# Substitutions in an antibody Fv against a Microviridae nonstructural protein

The starting design was an antibody Fv modelled against a nonstructural protein from unclassified Microviridae, possibly a single domain of it. All structures and binding effects described here were computed rather than measured.

Target sequence: MKHVVCAVRDSAMGAYMRPFFVPSTGMAVRSFSDEVNRKGEDNAIASHPEDYEIWHVADFDDVSGAFVSPDVGCVRLARAKDLVKEAL

Starting design: VH: QVQLQESGPGLVKPSETLSLTCTVSGGSVNSYFWNWIRQPPGKGLEWIGYVLVGFLRLYNPSLKSRVSVSVDTSKNQFSLNLGSVTAADTAVYYCAREDDDYDEDDDSSTRTYFDYWGQGTLVTVSS VL: QSALTQPASVSGSPGQSITISCTGTSSDIVNLDGLSWYQQHPGKAPKLMIYDASKRPSGVSNRFSGSKSGNTASLTISGLQAEDEADYYCSSYVDTSKYVFGGGTKLTVL

Backbone model:
């Protein structure tokens, strides 16, 4: 079974944060959107959404133990600034 | 295959902290979203919160001041702490795994569901 | 109060078909494309019956079907059997970063 490996990228620093496993790239975008829109906390991503992105960096095959890069290298899934929701 | 089992005290005094642990077998806690869901006797289901190991924890806004979820990866467990409990917190508490049916060609929305549930444990808040 | 509204109860006779509705209270918040249905027998954990509004997980009878139209999702049980008597819940992840369950529907098989 393949597991998706994602990381948040700080584009101002040009670096990826610690990667994490997630069931799919869709779930990675959802969890990133949840963090972008989390209220009432010190939250660098929510405070500076122009600086953060969510990336698909690898797949992990739990049968072979291999990490495999996406065909074209790391893929940007979303920018935090595009996920900010307006108040209802 | 994947199995979840809740454990912890069945009786908690008012104003104290409710603490439960979910043990995961047949899979790794490092993958998937791991949730706590509760059900007061004779009432419906209420989502408490989730953890995605290595990234974030998200809680129901109605509870977020009192709730925390922690993970012990060495024991393949995740845990619920709910502080300052009252009689209204009496419920059956479930842990659940959340997965999705993501299609790369259909990026329209996150479509998720709870596919594995623990059997539930009743926690009573009473003097 | 819940963003998903279900009837409190429905009933049917063995062999008949019944439908349980789940209606979003605001289309701006609830997306029914990812709606799931759970069956819960007394004293048991919920069991996933339908996901993505209309898909069945492996091991769930084809007597259970899901559909949606407008702001309402429906769970249909055909060929009703005594063991179908249970509580049924709809659920969806909402853009306000939380999961919502409907209030539940008690199905009685007469």
């Amino acid at each position: 079974m393949k597991h998706v490996v994602c990381a948040v990228r700080d584009s101002a620093m040009g670096a990826y944060m610690r990667p994490f496993f997630v069931p799919s790239t869709g779930m990675a975008v959802r969890s990133f959107s949840d963090e972008v829109n989390r209220k009432g906390e010190d939250n660098a991503i929510a405070s500076h959404p122009e600086d953060y992105e969510i990336w698909h960096v690898a797949d992990f095959d739990d049968v072979s133990g291999a990490f495999v890069s996406p065909d074209v290298g790391c893929v940007r899934l979303a920018r935090a600034k595009d996920l900010v929701k307006e108040a209802l | 295959q994947v199995q979840l089992q809740e454990s912890g005290p069945g009786l908690v005094k008012p104003s104290e902290t409710l603490s439960l642990t979910c043990t995961v077998s047949g899979g790794s806690v490092n993958s998937y979203f791991w949730n706590w869901i509760r059900q007061p006797p004779g009432k419906g289901l209420e989502w408490i919160g989730y953890v995605l190991v290595g990234f974030l924890r998200l809680y129901n806004p109605s509870l977020k001041s009192r709730v925390s979820v922690s993970v012990d990866t060495s024991k393949n467990q995740f845990s619920l702490n709910l502080g300052s409990v009252t009689a209204a917190d009496t419920a059956v508490y479930y842990c659940a795994r959340e997965d999705d049916d993501y299609d790369e060609d259909d990026d329209s929305s996150t479509r998720t569901y709870f596919d594995y549930w623990g059997q539930g444990t009743l926690v009573t808040v009473s003097s | 109060q819940s963003a998903l509204t279900q009837p409190a109860s429905v009933s049917g006779s063995p062999g008949q078909s019944i439908t349980i509705s789940c209606t979003g209270t605001s289309s701006d918040i609830v997306n029914l494309d990812g709606l799931s249905w759970y069956q819960q027998h007394p004293g048991k954990a919920p069991k996933l019956m339908i996901y993505d509004a209309s898909k069945r997980p492996s091991g769930v009878s084809n007597r259970f079907s899901g559909s949606k139209s407008g702001n309402t999702a429906s769970l249909t049980i055909s060929g009703l059997q005594a063991e179908d008597e249970a509580d049924y819940y709809c659920s969806s992840y909402v853009d306000t970063s939380k999961y919502v369950f409907g209030g539940g529907t008690k199905l009685t098989v007469l």

Binder residues are marked HC (heavy chain) or LC (light chain), and numbering runs sequentially along each chain.

The Fv sat across a target helix and a neighbouring strand. HC F33 lay against target P23, M27, R30 and S31, while HC L52 and HC F55 covered a hydrophobic patch that included target V8, F20, V22 and F32. HC E98 formed a salt bridge with target R30, and HC Y50, LC Y93 and LC S97 hydrogen-bonded to target D34. Each step was made on the best design so far, called the template.

## 1. HC S31V

HC S31V was favored by the calculation and became the template. In CDR-H1, the serine had hydrogen-bonded to target H3, and the valine rested against that histidine instead. A small nonpolar surface may suit this site better than a hydroxyl, which water can also satisfy. Elsewhere, HC T110 lost its contact with target R30.

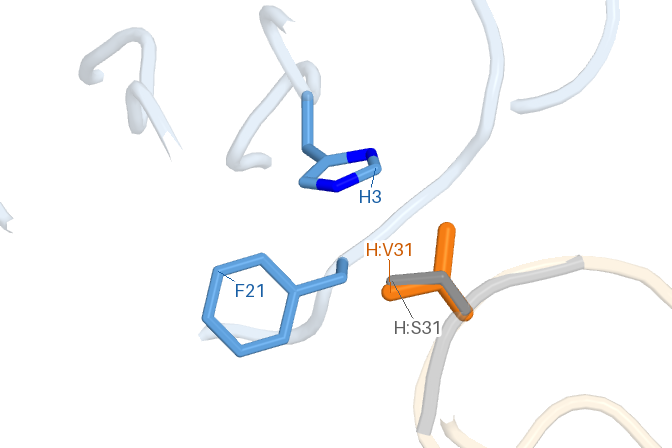
HC S31V beside target H3 and F21, with the old side chain in gray, the new one in orange and target residues in blue. Dashes in these pictures mark polar contacts in a single prediction; only those that persist from model to model count as bonds in the text.

## 2. HC G54S

HC G54S scored far below the template and was dropped. The CDR-H2 glycine had only grazed target F20, and the variant could not be placed reliably on the target. The loop may need a backbone shape that glycine adopts easily, or may have little room for a side chain.

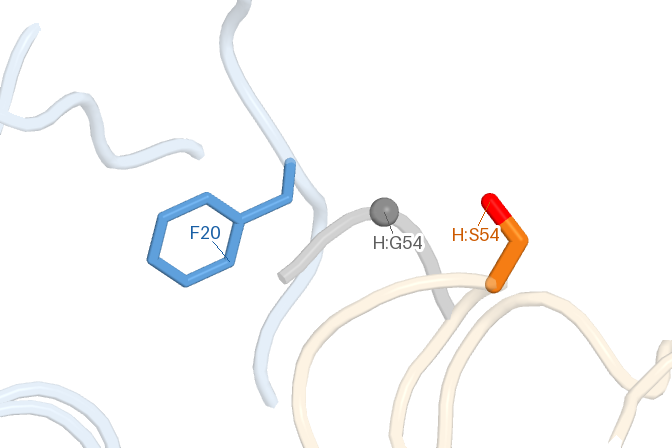
HC G54S near target F20, with the variant overlaid on the template's pose.

## 3. HC L58I

The calculation favored HC L58I, which was carried forward. Leucine and isoleucine both lay against target D34 from CDR-H2, and HC F55 lost contact with target E35. Branching closer to the backbone might steady this segment, but the contacts did not explain the gain.

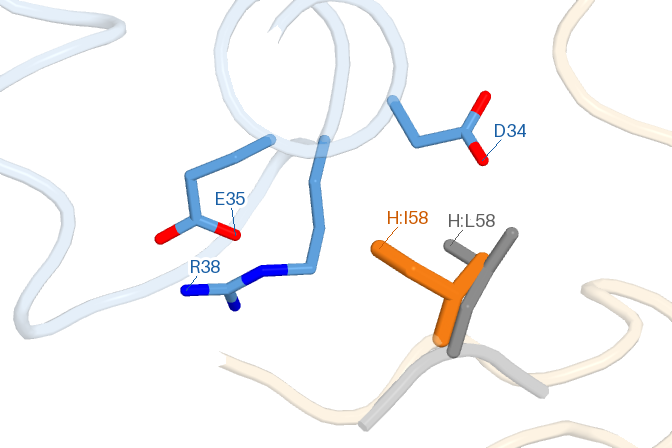
HC L58I with target D34, E35 and R38.

## 4. HC V31D/Y102I and LC D95S

HC V31D/Y102I with LC D95S was computed to be strongly unfavorable, so the template stood. HC V31 had nestled against target H3 and P23, which the aspartate merely brushed. In CDR-H3, HC Y102 had contacted target S24 and G26 and hydrogen-bonded to T25, whereas isoleucine found no lasting partner. In CDR-L3, LC S95 still touched target K85 but lacked the aspartate's salt bridge. Any of these losses could have contributed.

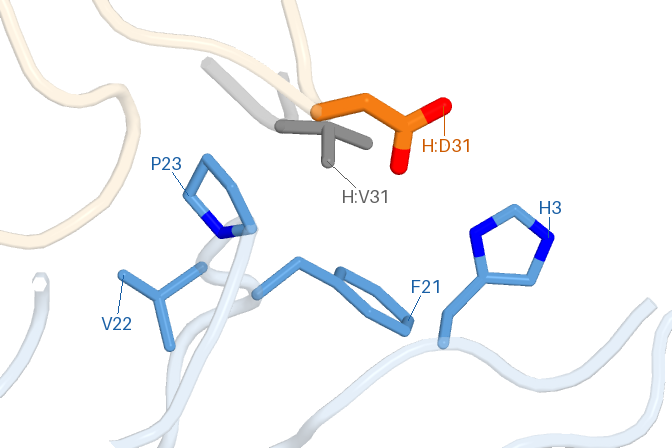
HC V31D with target H3, F21, V22 and P23.

## 5. HC S108Y

HC S108Y scored about level with the template and was not kept. The CDR-H3 serine had made no stable contact, while tyrosine reached target V29 and R30 and hydrogen-bonded to K85. Neighbouring HC S109 shifted from target R30 to G26 and M27, forming a backbone hydrogen bond with G26, and LC Y99 lost its packing against target R30. The gains and losses may have offset each other.

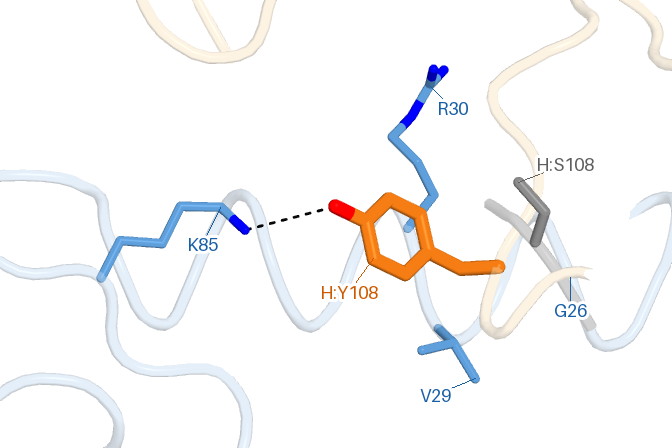
HC S108Y with target G26, V29, R30 and K85.

## 6. HC L56S/D99L/T110V

HC L56S/D99L/T110V scored above the template and replaced it. In CDR-H2, HC L56 had leaned on target S31 and E35, and the smaller serine hydrogen-bonded to target S31. HC Y50 gained a hydrogen bond to the same residue, and HC F55 regained contact with target E35.

In CDR-H3, HC L99 only skimmed target M27, much as the aspartate had. HC V110 settled against target R30, which the threonine had scarcely reached, while HC S109 lost that contact. Better polar pairing along the helix or closer packing on the arginine could have helped, but no substitution could be credited alone.

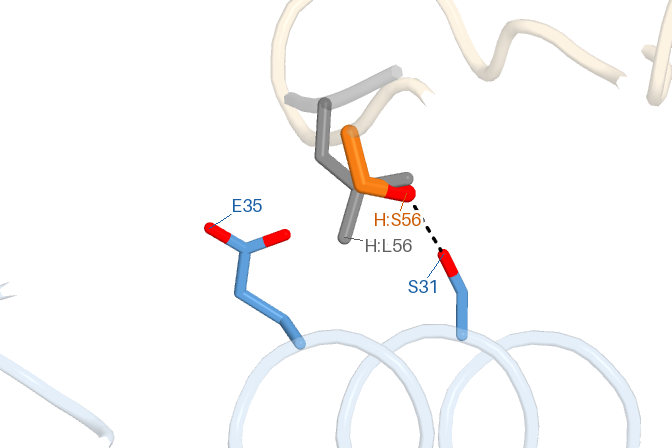
HC L56S with target S31 and E35.

## 7. HC Y102R

HC Y102R was disfavored by the calculation and set aside. In this template the tyrosine touched target S24 only lightly, and the arginine made no persistent contact. The ring may support the shape of CDR-H3, or a positive charge may be unwelcome on a loop facing target R30.

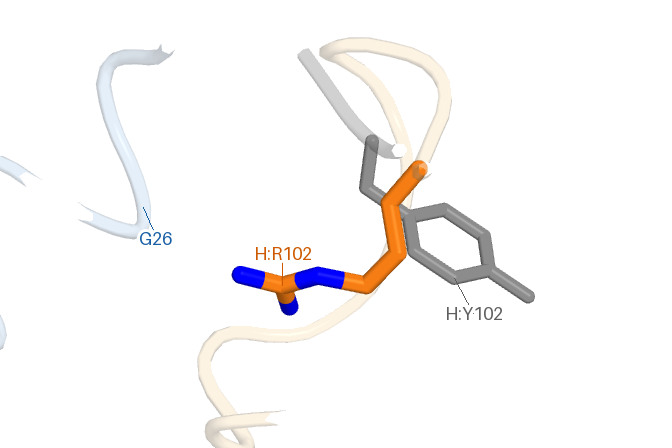
HC Y102R with target G26.

## 8. HC F33L

HC F33L was computed to be unfavorable, and the phenylalanine stayed. Its ring in CDR-H1 had spanned target M27, R30 and S31, of which leucine retained only M27. HC S56 switched its hydrogen bond from target S31 to E35, and HC Y102 gained contact with target G26. A broad aromatic face probably covered these helical turns better than a smaller aliphatic group could.

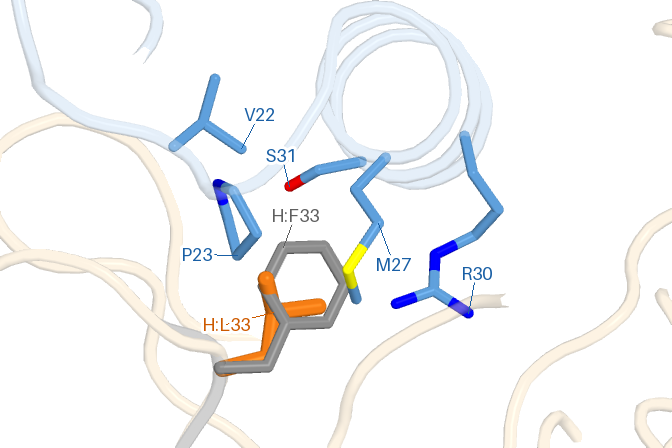
HC F33L with target V22, P23, M27, R30 and S31.

## 9. HC T112D

The calculation strongly disfavored HC T112D, which was discarded. The CDR-H3 threonine had both rested against target M27 and hydrogen-bonded to R30. Aspartate held neither contact, although its charge complemented the arginine. A carboxylate is costly to remove from water, and it may have fitted poorly beside a methionine and an arginine that already had HC E98 as a partner.

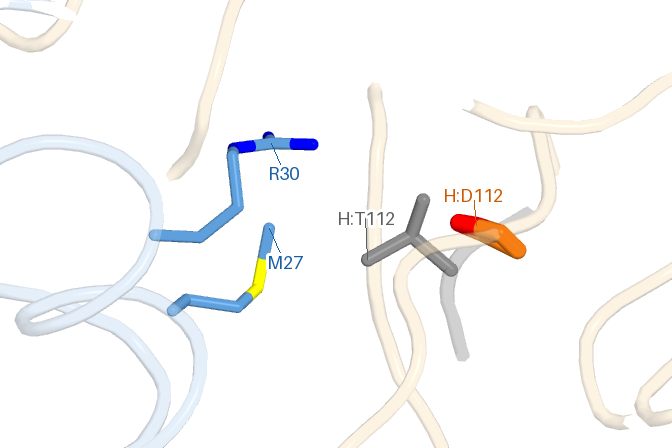
HC T112D with target M27 and R30.

## 10. HC V110S

HC V110S was computed to be roughly neutral, and the template kept its valine. That residue had lain against target R30, whereas the serine contacted target G26 and M27 and made a backbone hydrogen bond to R30. The position seemed to tolerate either small side chain, suggesting that valine's hydrophobicity was not essential to the gain in step 6.

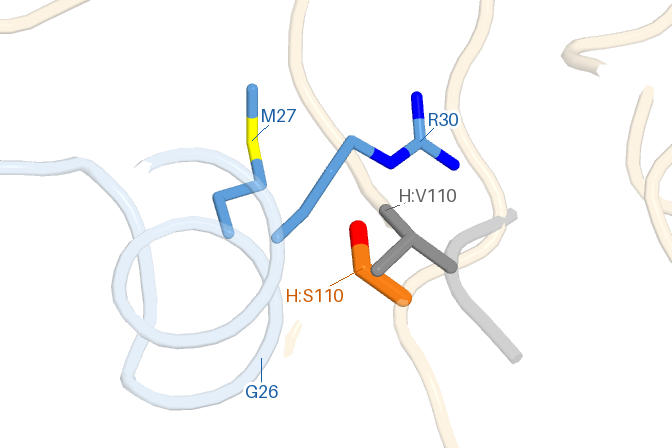
HC V110S with target G26, M27 and R30.

## 11. LC Y99W

LC Y99W was computed to be favorable and entered the template. Both the old and new CDR-L3 rings made only glancing contact with target R30. The differences lay elsewhere: LC S97 gained packing against target D34, and HC S56 moved its hydrogen bond from target S31 to E35. The larger ring may have acted indirectly by adjusting neighbouring loops. The hydrogen-bond switch alone was an unlikely explanation, since it had also appeared in step 8.

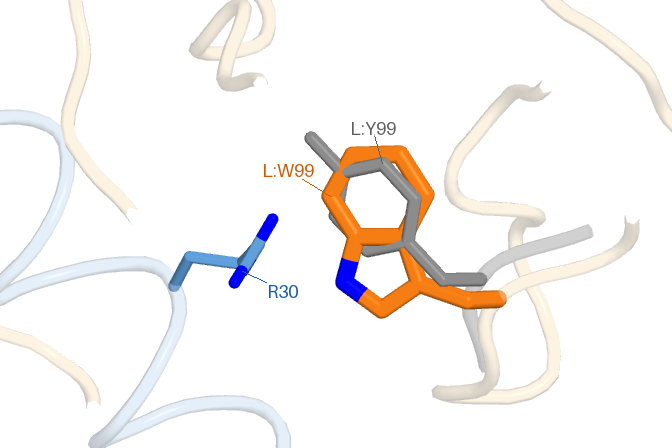
LC Y99W with target R30.

## 12. HC R57G/L99R/V110I

HC R57G/L99R/V110I scored far below the template and was not adopted. In CDR-H2, HC G57 remained at the fringe of target R38, as the arginine had been. HC R99 brushed target M1 and P23 as well as M27, and HC I110 kept the valine's contacts with target G26 and R30 but lost M27.

HC V31 picked up target V22 and HC S56 engaged target R38. However, HC L52 came away from target V22, and both HC Y50 and HC F55 lost their hold on target S31. This loosening of CDR-H2 may have caused the drop, though it could not be traced to one substitution.

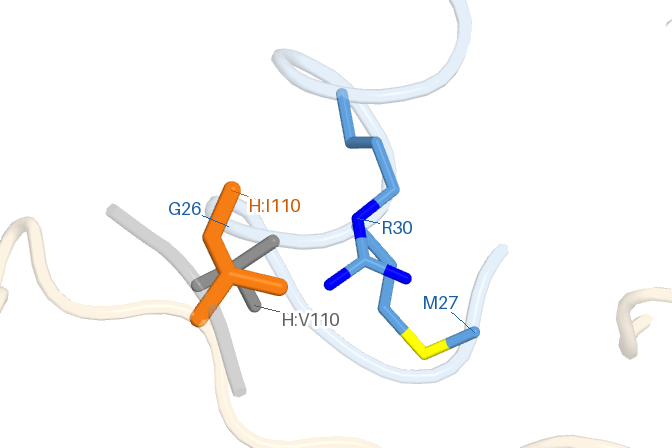
HC V110I with target G26, M27 and R30.

## 13. HC F33Y/V110N and LC D95Q

Together, HC F33Y/V110N and LC D95Q were heavily disfavored by the calculation, leaving the template unchanged. HC Y33 hydrogen-bonded to target S31 and the M27 backbone but gave up the ring's contact with R30. HC N110 lost the valine's contacts, and LC Q95 lost the salt bridge and backbone hydrogen bond to target K85.

LC K98 gained a salt bridge with target D34, but hydrogen bonds disappeared from HC Y50 to target S31, HC S56 to target E35 and LC S97 to target D34. The new polar contacts apparently did not repay the loss of the existing network, and the share of each substitution remained unknown.

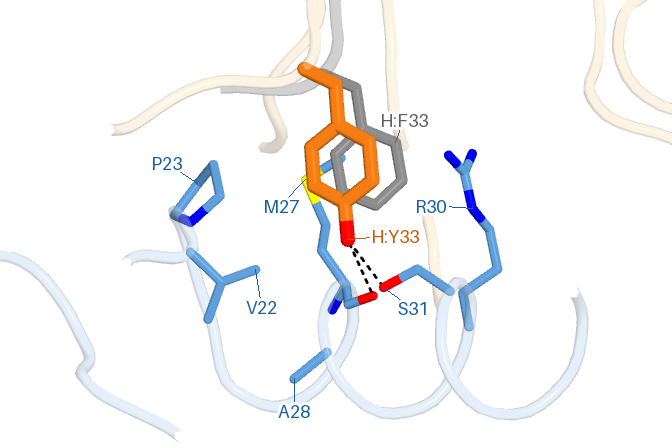
HC F33Y with target V22, P23, M27, A28, R30 and S31.

## 14. HC G54W and LC Y93D/D95Q

HC G54W with LC Y93D/D95Q was computed to be highly unfavorable and was not carried forward. The tryptophan reached target R18, whereas the glycine had sat near target F20. In CDR-L3, LC Y93 had lain across target R30 and D34 and hydrogen-bonded to D34, but aspartate offered only a salt bridge to R30. LC Q95 exchanged the links to target K85 for contacts with L88 and the E86 backbone.

LC S97 also let go of target D34, HC V31 replaced HC L52 against target V22, and LC K98 came close to the like-charged target R30. With step 2 in mind, loss of the glycine was one plausible cause, and the disruption of CDR-L3 was another.

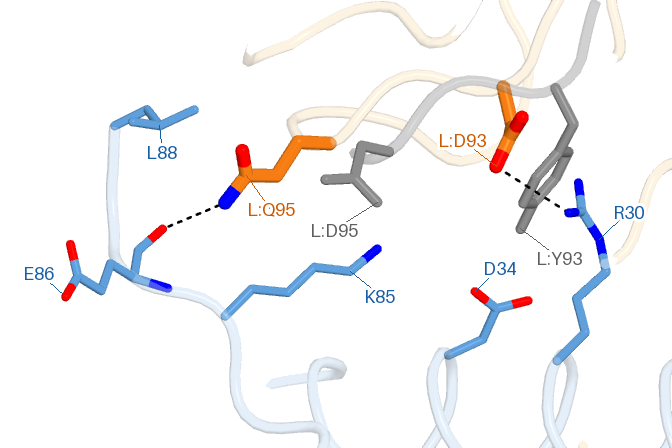
LC Y93D/D95Q with target R30, D34, K85, E86 and L88.

## 15. HC I58L/Y102D/V110I

HC I58L/Y102D/V110I scored below the template, which was retained. HC I58 had rested against target D34 and R38, while leucine only grazed D34. HC D102 lost the tyrosine's contact with target S24, and HC I110 kept target R30 but not G26 or M27. The hydrogen bonds from HC Y50 to target S31 and HC S56 to target E35 also went. The result agreed with steps 3 and 7 without isolating a cause.

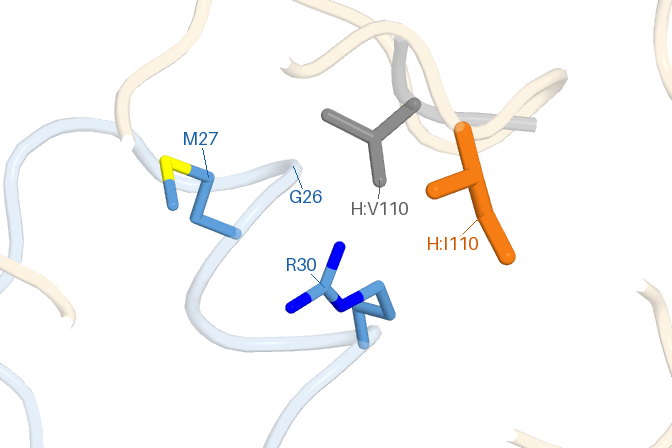
HC V110I with target G26, M27 and R30.

## The final design

The best design was the template from step 11, carrying HC S31V/L56S/L58I/D99L/T110V and LC Y99W. It scored far above the starting design, and its interface was predicted with confidence.

Final design: VH: QVQLQESGPGLVKPSETLSLTCTVSGGSVNVYFWNWIRQPPGKGLEWIGYVLVGFSRIYNPSLKSRVSVSVDTSKNQFSLNLGSVTAADTAVYYCARELDDYDEDDDSSVRTYFDYWGQGTLVTVSS VL: QSALTQPASVSGSPGQSITISCTGTSSDIVNLDGLSWYQQHPGKAPKLMIYDASKRPSGVSNRFSGSKSGNTASLTISGLQAEDEADYYCSSYVDTSKWVFGGGTKLTVL

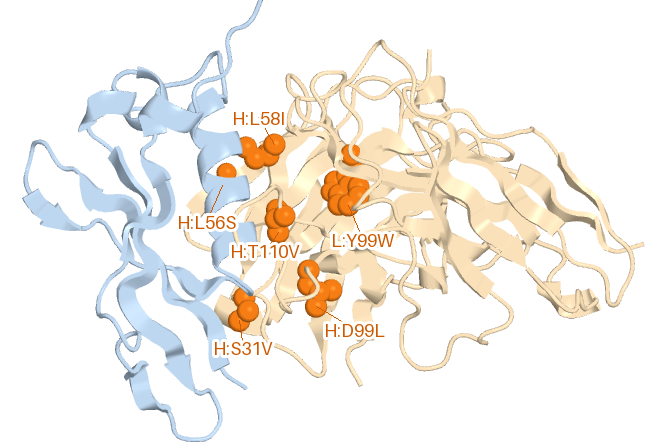
The final complex, with the target in pale blue, the binder in pale orange and side chains that differ from the start as orange spheres.

## What this target wants from a binder

The predictions favored a binder that covered the target helix from G26 to E35 with nonpolar surfaces and well-placed polar groups. Single substitutions supported an aromatic ring at HC 33, threonine at HC 112, glycine at HC 54 and tyrosine at HC 102. They also favored the β-branched HC V31 and HC I58, and tryptophan at LC 99. Valine and serine served about equally at HC 110.

In the best model, HC L52 and HC F55 covered the hydrophobic patch around target F20, and the acidic HC E98 and LC D95 paired with target R30 and K85, respectively. HC Y50, HC S56, LC Y93 and LC S97 supplied hydrogen bonds around target S31, D34 and E35. None of these positions was varied alone, so their preferences were inferred mainly from contacts.

The predictions argued against aspartate at HC 112, arginine at HC 102, loss of the HC F33 ring or HC G54, and combinations that broke the bonds to target S31, D34 or K85. Extra contacts or a complementary charge did not by themselves improve predicted binding.